# Reading a nanobody interface with a DUF2237 domain-containing protein

The starting design is a 115-residue nanobody that sits against its target, a DUF2237 domain-containing protein, using the loops CDR1, CDR2 and CDR3.

Starting design: QLQLVESGGGLVQAGGSMRLSCAASRNIRNYAMGWHRQAPGKQRELVAKIFAEITSYADSVKGRFTISRDNTKNTVYLQMNSLKVEDTAVYYCAAGGPLIMLFYWGQGTQVTVSS

Target: MSDDHDDRNVRGEPLSPCCSEPPTGYLRDGCCRHVEEDLGRHEVCAVVTQEFLEYSREQGNDLVTPRPELEFPGLHPGDRWCLCIGRWLEAKEEGVAPPVDLSATNEAVLETVEMETLEAYAAED

Predicted structure:
């Protein structure tokens, strides 16, 4: 683990990995880290659903098709992936937001989304 | 390719205000957008970013700068208030896809804040 990446989750605990194989995250290290250069803020660890993936594709954000040049494997329902905060919120407004893994969701998300809202979408163990 | 053109820079006195614009050559709905700046002899630094109405700011500009976007005009703005001499820099518009680390950069616009 890098000493400079001591991110915490929304519960104030050390950030858990979201998905290590294939590795998710802006840095592709398996974690939804807060990275200054990440304009999209890939900080929400989501358990993607069929409805979310279909919605995202219809909105021009194709999460199903692999992009090997970007180290992106393409997602299937049930996969865990670090999503942009804004994409998750758009899906929530449309009633299709996927569940979130709170242990793997970055505390920086709380600047924008209330804890009560995240808890309402918490993925089961 | 996405092309970005900044405008609105110039000379302003400390305490003043200025608004920068970044016109994109195509639809920016699916791009995360940001403003960076580079002062002489310093590394380029992020100032503000926006995606899907979610904004974030560098600590040095919180409360003074506001990023916004108008998707119908394919334009991103940076409203800069209460300007300080240390805000003097070349300001660059940047765009990146949500899954893509590839960035598009504008040519930059100079902002000079005089005391």
């Amino acid at each position: 683990m890098s000493d400079d990446h001591d991110d915490r989750n929304v519960r104030g605990e050390p950030l858990s990995p979201c998905c290590s194989e294939p590795p998710t995250g802006y840095l592709r290290d398996g974690c939804c880290r807060h990275v200054e250069e990440d304009l999209g803020r890939h900080e929400v660890c989501a358990v993607v659903t069929q409805e979310f993936l279909e919605y995202s594709r219809e909105q021009g954000n194709d999460l199903v098709t692999p992009r090997p040049e970007l180290e992106f494997p393409g997602l299937h329902p049930g996969d865990r992936w670090c999503l942009c905060i804004g994409r998750w919120l758009e899906a929530k407004e449309e009633g299709v937001a996927p569940p979130v893994d709170l242990s793997a969701t970055n505390e920086a998300v709380l600047e924008t989304v209330e804890m009560e809202t995240l808890e309402a979408y918490a993925a089961e163990d | 390719q996405l092309q970005l053109v900044e405008s609105g820079g110039g000379l302003v006195q400390a305490g003043g205000s200025m608004r920068l614009s970044c016109a994109a050559s195509r639809n920016i709905r699916n791009y995360a957008m940001g403003w960076h700046r580079q002062a002489p002899g310093k590394q380029r630094e992020l100032v503000a970013k926006i995606f899907a109405e979610i904004t974030s700011y560098a600590d040095s500009v919180k409360g003074r700068f506001t990023i916004s976007r108008d998707n119908t005009k394919n334009t991103v703005y940076l409203q800069m208030n209460s300007l300080k001499v240390e805000d003097t820099a070349v300001y660059y518009c940047a765009a990146g896809g949500p899954l893509i680390m590839l960035f598009y950069w504008g040519q930059g616009t100079q902002v000079t804040v005089s005391s």

Numbering is sequential along each chain and follows no antibody scheme. In CDR1, Arg29 hydrogen-bonds to target Gln59, and Asn30 to target Gly60 and Arg87. In CDR2, Lys49 holds the target loop from Glu36 to Arg41, while binder Phe51, Ala52 and Ile54 rest on a largely helical surface. CDR3 reaches target Tyr26, Leu39, His42 and Phe72.

All structures and changes in binding described here are computed predictions, not measurements. Each candidate makes substitutions in the reference, the best binder so far, and is compared with it.

## Candidate 1

Q: Gain, loss or no change in predicted binding from M101D?

A: A large loss. Binder Met101 in CDR3 lies against target Tyr26, and with aspartate there the binder cannot be placed reliably. A short, charged side chain is probably a poor partner for the aromatic ring. The starting design remains the reference.

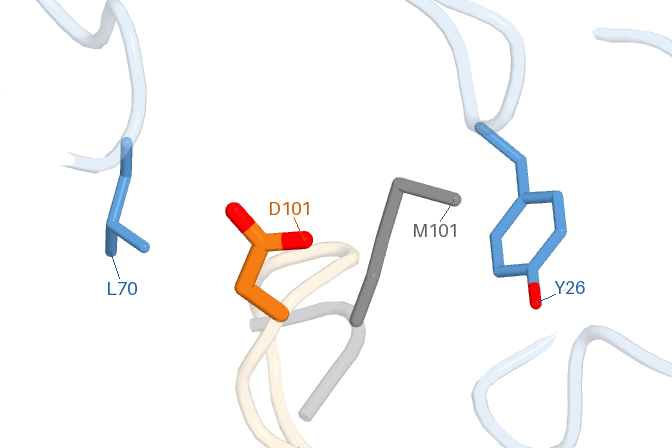
M101D near target Tyr26 and Leu70, with the old side chain gray, the new one orange and target residues blue. Throughout, dashed lines are the polar contacts of just the one model drawn; the description keeps to bonds found in a majority of the models.

## Candidate 2

Q: Would A32W with F51Y make the binder better?

A: Probably not; it is predicted to be far worse. Binder Ala32 touches target Leu39, and binder Phe51 rests on target Cys84 and Arg87. The candidate has no dependable pose. Tryptophan may be too bulky, or tyrosine's hydroxyl may lack a partner, but their effects cannot be separated.

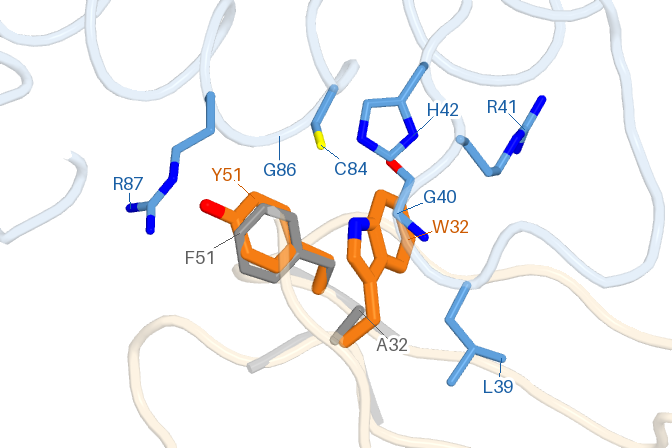
A32W and F51Y overlaid on the reference pose, near target Leu39, Cys84 and Arg87.

## Candidate 3

Q: Claim: the candidate with N30P and T55E binds about as well as the reference. True or false?

A: False; it is predicted to bind worse. Binder Asn30 hydrogen-bonds to the target's Gly60 backbone and Arg87, whereas proline, with no polar side chain, only grazes them. Binder Thr55 brushes target Arg41, and glutamate there makes no lasting contact. Binder Arg29 gains packing against target Gln59. The lost hydrogen bonds are a plausible cause, though T55E may contribute.

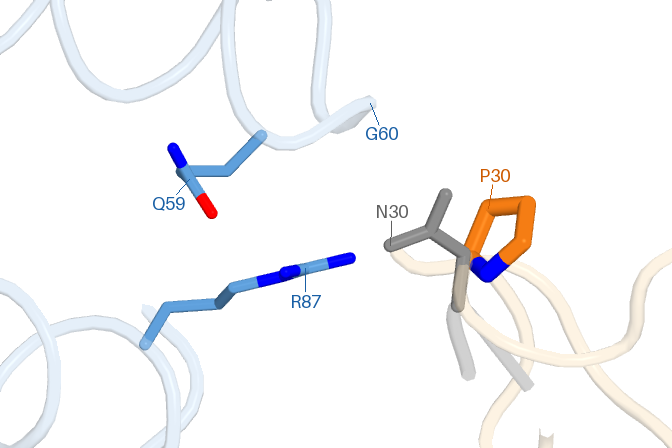
N30P beside target Gln59, Gly60 and Arg87.

## Candidate 4

Q: Does K49L improve predicted binding, or is it a liability?

A: It's a severe liability. Binder Lys49 hydrogen-bonds to the backbone of target Glu36 and Asp38 and lies along target Leu39 and Arg41. With leucine, no convincing complex emerges. Leucine offers hydrocarbon but no amino group, which suggests that this acidic loop needs a long hydrogen-bond donor.

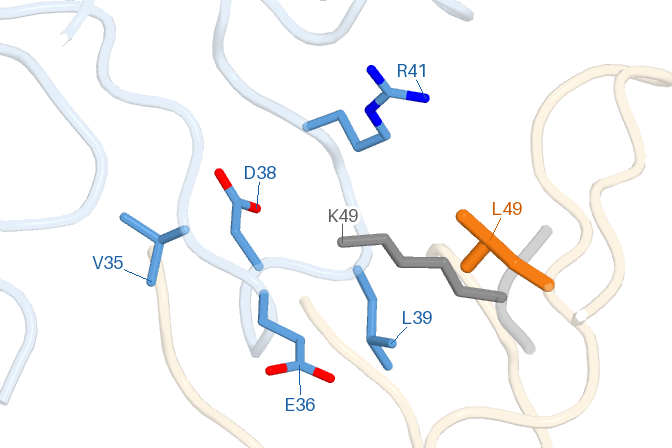
K49L beside target Glu36, Asp38, Leu39 and Arg41.

## Candidate 5

Q: Is it true that R29I with G34D would leave binding unaffected?

A: No, predicted binding drops sharply. Binder Arg29 hydrogen-bonds to target Gln59, including its backbone, and binder Gly34 just reaches target Leu39. The candidate's placement is uncertain. Isoleucine's side chain cannot hydrogen-bond, and aspartate adds charge where there may be little room; either could be responsible.

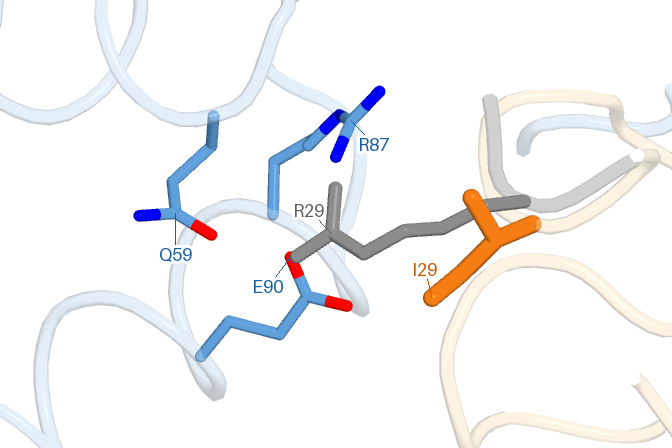
R29I overlaid on the reference pose, near target Gln59, Arg87 and Glu90.

## Candidate 6

Q: Weaker or stronger: the binder with K49Y and S56E?

A: Much weaker in the prediction, with no reliable pose. Tyrosine removes the amino group that binder Lys49 offers the target backbone, while glutamate replaces a serine that skims target Arg41. The result fits a need for lysine, as K49L suggests, although S56E may add harm of its own.

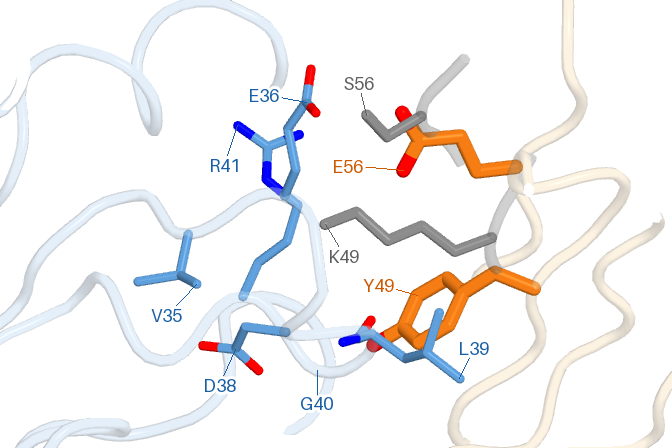
K49Y and S56E near target Glu36, Asp38, Leu39 and Arg41.

## Candidate 7

Q: Gain, loss or no change from R29T?

A: A large predicted loss. Changing binder Arg29 alone is enough to leave the pose unresolved. Threonine can hydrogen-bond but is probably too short to keep arginine's hold on target Gln59. Arginine thus seems useful despite the nearby positive charge of target Arg87.

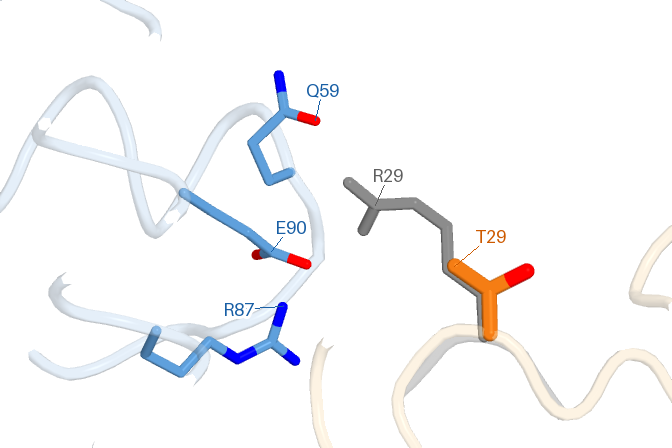
R29T overlaid on the reference pose, near target Gln59, Arg87 and Glu90.

## Candidate 8

Q: Would G34Y with P98L make the binder better?

A: Probably not; its modelled binding looks far worse. The backbone of binder Pro98 hydrogen-bonds to target His42, and binder Gly34 sits at the edge of target Leu39. No trustworthy pose remains. Losing proline's rigid ring may reshape CDR3, or tyrosine may crowd its neighbors.

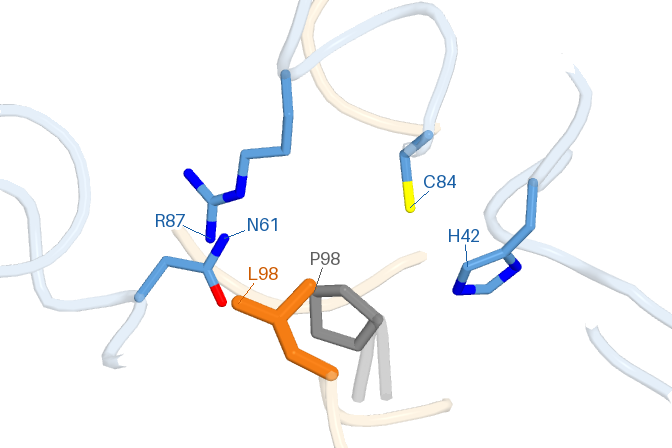
P98L overlaid on the reference pose, near target His42, Asn61 and Cys84.

## Candidate 9

Q: Claim: the N30S candidate and the reference bind about equally. True or false?

A: False; the candidate is predicted to bind far worse and has no settled pose. Serine may be too short to bridge target Gly60 and Arg87 as binder Asn30 does. Yet the proline in candidate 3 loses those bonds with less damage, so contacts do not fully explain this drop.

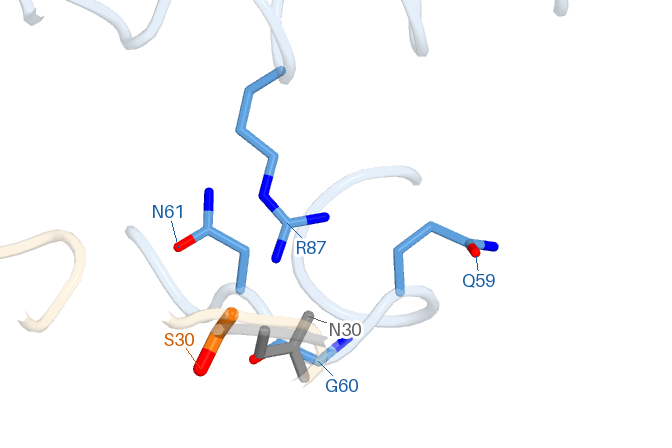
N30S beside target Gln59, Gly60, Asn61 and Arg87.

## Candidate 10

Q: Does G34V with I100M improve binding, or is the pair a liability?

A: It's a major predicted liability. Binder Gly34 hardly meets target Leu39, and binder Ile100 has no persistent target contact, yet the candidate cannot be positioned with confidence. Lost contacts explain little. Valine might disturb the nanobody's own packing, but its effect is not isolated.

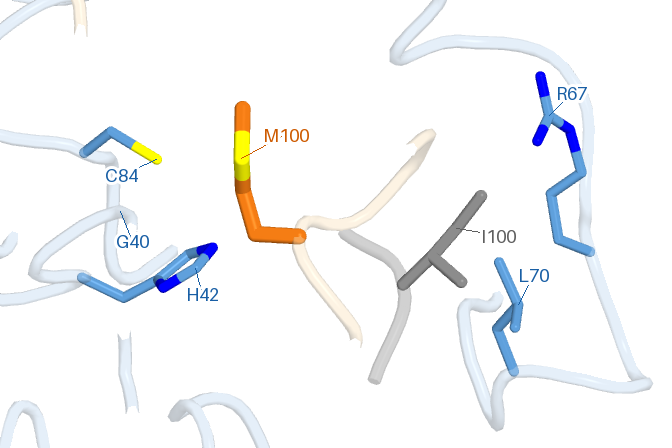
I100M overlaid on the reference pose, near target His42, Arg67 and Leu70.

## Candidate 11

Q: Is it true that G34S with I100V would leave binding unaffected?

A: No, computed binding falls steeply. Even these smaller substitutions at the same peripheral positions leave no credible pose. Every candidate replacing binder Gly34 fares badly, hinting that there is no room for a side chain, though each also carries another substitution. The reference is still the starting design.

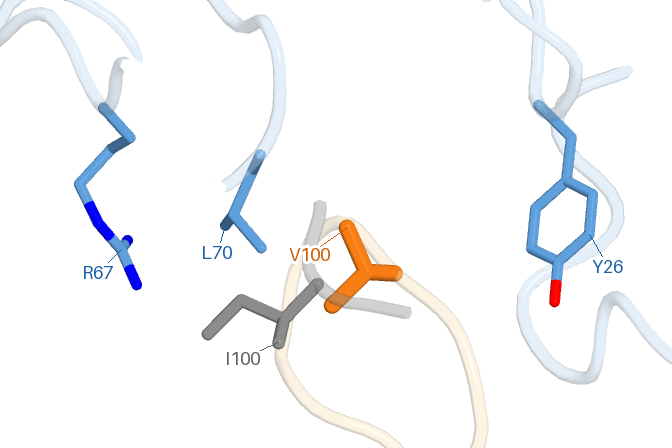
I100V near target Tyr26, Arg67 and Leu70.

## Candidate 12

Q: Weaker or stronger: the binder with A52F?

A: Stronger, by prediction. Binder Ala52 touches target Gly86 and Glu90; phenylalanine instead reaches target Leu89 and Thr112, plausibly covering more nonpolar helical surface.

The pose shifts. Binder Arg29 trades a hydrogen bond to target Gln59 for a salt bridge with target Glu93 and leaves the like charge of target Arg87. Binder Asn30 loses its bond to that arginine and meets target Gly86, while binder Tyr31 settles against target Arg87. A52F is carried forward in the new reference.

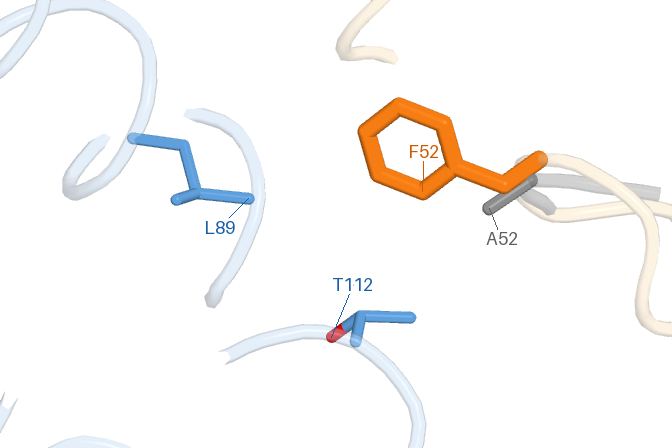
A52F near target Leu89 and Thr112, with the old binder overlaid on the new pose.

## Candidate 13

Q: Gain, loss or no change from I54V?

A: Essentially no predicted change. In the shifted pose, binder Ile54 leans on target Glu111, and valine does the same. Both are branched and hydrophobic, so isoleucine's extra carbon appears dispensable. The reference keeps Ile54.

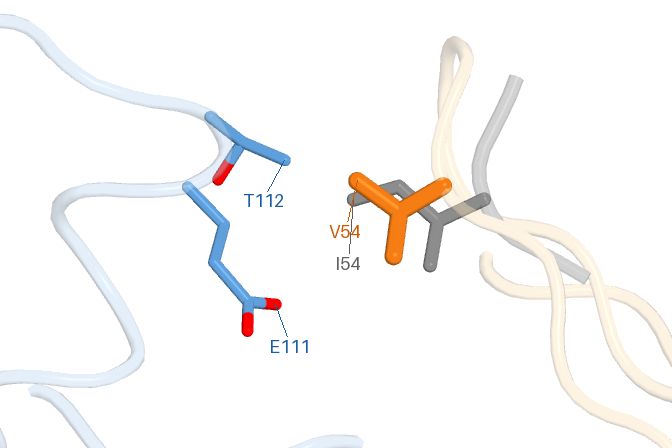
I54V beside target Glu111 and Thr112.

## Candidate 14

Q: Would F51W with P98L make the binder better?

A: Probably not; the prediction is far worse. Binder Phe51 now rests on target Ile85, Gly86 and Thr112, and binder Pro98 on target Asn61. The candidate finds no clear placement. An oversized ring or a loosened CDR3 could explain it, and neither substitution is tested alone.

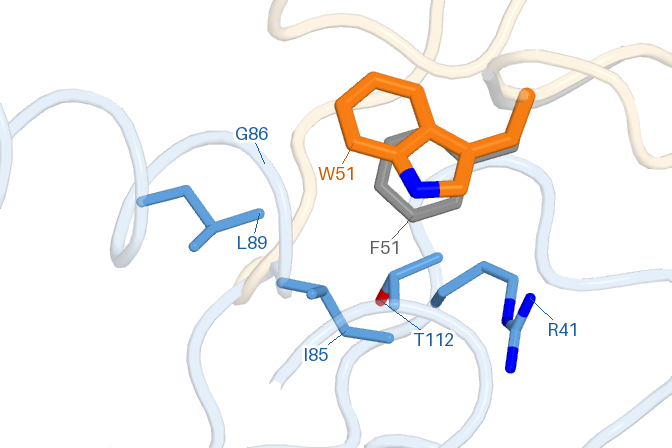
F51W overlaid on the reference pose, near target Ile85, Gly86 and Thr112.

## Candidate 15

Q: Claim: the candidate with G96L and M101I binds about as well as the reference. True or false?

A: False; it is predicted to bind far better. Binder Gly96 only skims target Leu39, Gly40 and Arg87, whereas leucine packs against Leu39. Binder Met101 has just a glancing contact with target Tyr26, whereas isoleucine meets target Leu70. Better hydrophobic packing is a likely reason, with the credit belonging to the pair.

The pose moves again. Binder Asn30 leaves target Gly86 for Gly60 and hydrogen-bonds to the target's Gln59 backbone and Arg87. Binder Arg29 loses its salt bridge, and binder Tyr31 parts from target Arg87. Both substitutions join A52F in the reference.

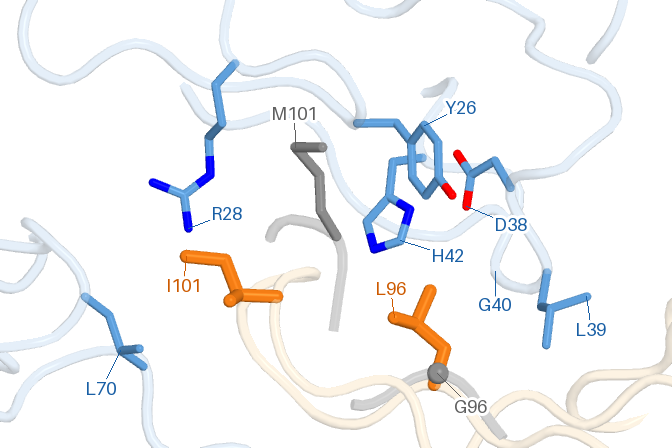
G96L and M101I near target Tyr26, Leu39 and Leu70, with the old binder overlaid on the new pose.

## Candidate 16

Q: Does F52Y with I100V improve predicted binding, or is the pair a liability?

A: It's a liability, and the reference stands. Binder Phe52 lies on target Gly86, Arg87 and Glu90; tyrosine exchanges Arg87 for Leu89 and hydrogen-bonds to target Glu93. Binder Ile100 now touches target Tyr26 and His42, contacts that valine fails to keep.

Elsewhere, binder Phe51 gains target Gly86 and binder Leu102 gains target Leu70, but binder Ser56 loses its hydrogen bond to target Arg41. The losses seem to outweigh the gains, although neither substitution can be singled out.

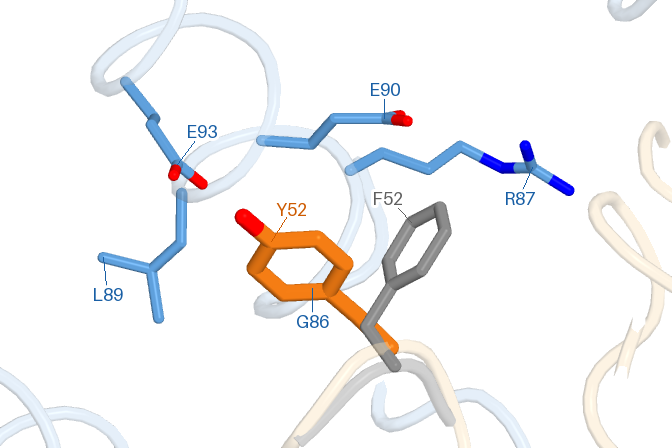
F52Y beside target Gly86, Arg87, Leu89, Glu90 and Glu93.

## Candidate 17

Q: Is it true that I54V with G97D would leave binding unaffected?

A: No, predicted binding rises greatly, and both substitutions are kept. Binder Val54 touches target Ile85 and Thr112 just as isoleucine does, and binder position 97 has no stable target contact before or after. Direct contacts therefore do not explain the gain.

Binder Arg29 gains a hydrogen bond to the target's Gln59 backbone while nearing target Arg87, and the binder's Pro98 backbone bonds to target His42. Binder Leu99 leaves target Phe72, and binder Ile100 leaves target Tyr26 and His42. Since I54V alone is neutral, aspartate may be reshaping CDR3, but that comparison rests on an earlier reference.

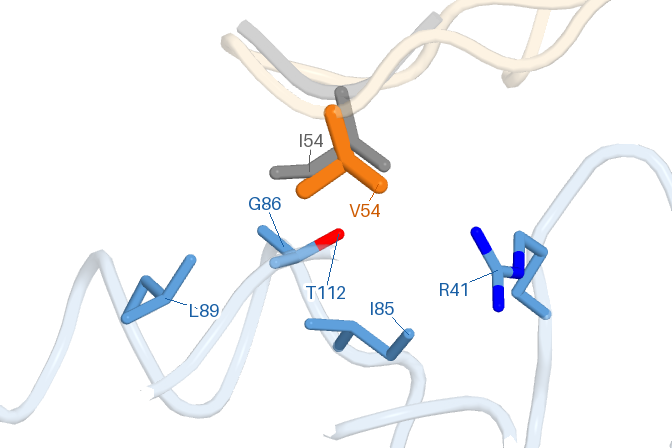
I54V near target Ile85, Leu89 and Thr112.

## What this target wants

The best design is candidate 17, which carries A52F, I54V, G96L, G97D and M101I. It is predicted to bind far better than the start, with a confidently modelled interface.

Final design: QLQLVESGGGLVQAGGSMRLSCAASRNIRNYAMGWHRQAPGKQRELVAKIFFEVTSYADSVKGRFTISRDNTKNTVYLQMNSLKVEDTAVYYCAALDPLIILFYWGQGTQVTVSS

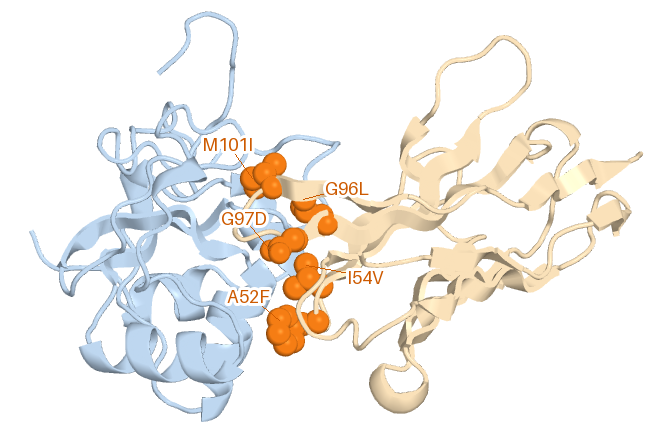
The whole final complex, with the target pale blue, the binder pale orange and side chains that differ from the start as orange spheres.

The predictions favor keeping the binder's polar anchors. Lys49 bonds to the backbone of the target's acidic loop. Binder Arg29 holds target Gln59 and finishes with a salt bridge to target Glu90, while binder Asn30 links target Gln59 and Arg87.

Against the target's helical surface, they favor phenylalanine at binder positions 51 and 52 and either isoleucine or valine at 54. In CDR3 they favor hydrophobic side chains: Leu96 and Phe103 on target Leu39, Leu99 on target Asn61 and Leu63, Ile100 on target Arg67 and Leu70, and Ile101 on target Tyr26. Binder Asp97 and Pro98 may help shape that loop.

They disfavor replacing binder Arg29, Asn30 or Lys49, or putting aspartate at 101. On the less certain evidence of paired substitutions, they also argue against replacing binder Gly34 or Pro98, enlarging Ala32 or Phe51, and combining F52Y with I100V.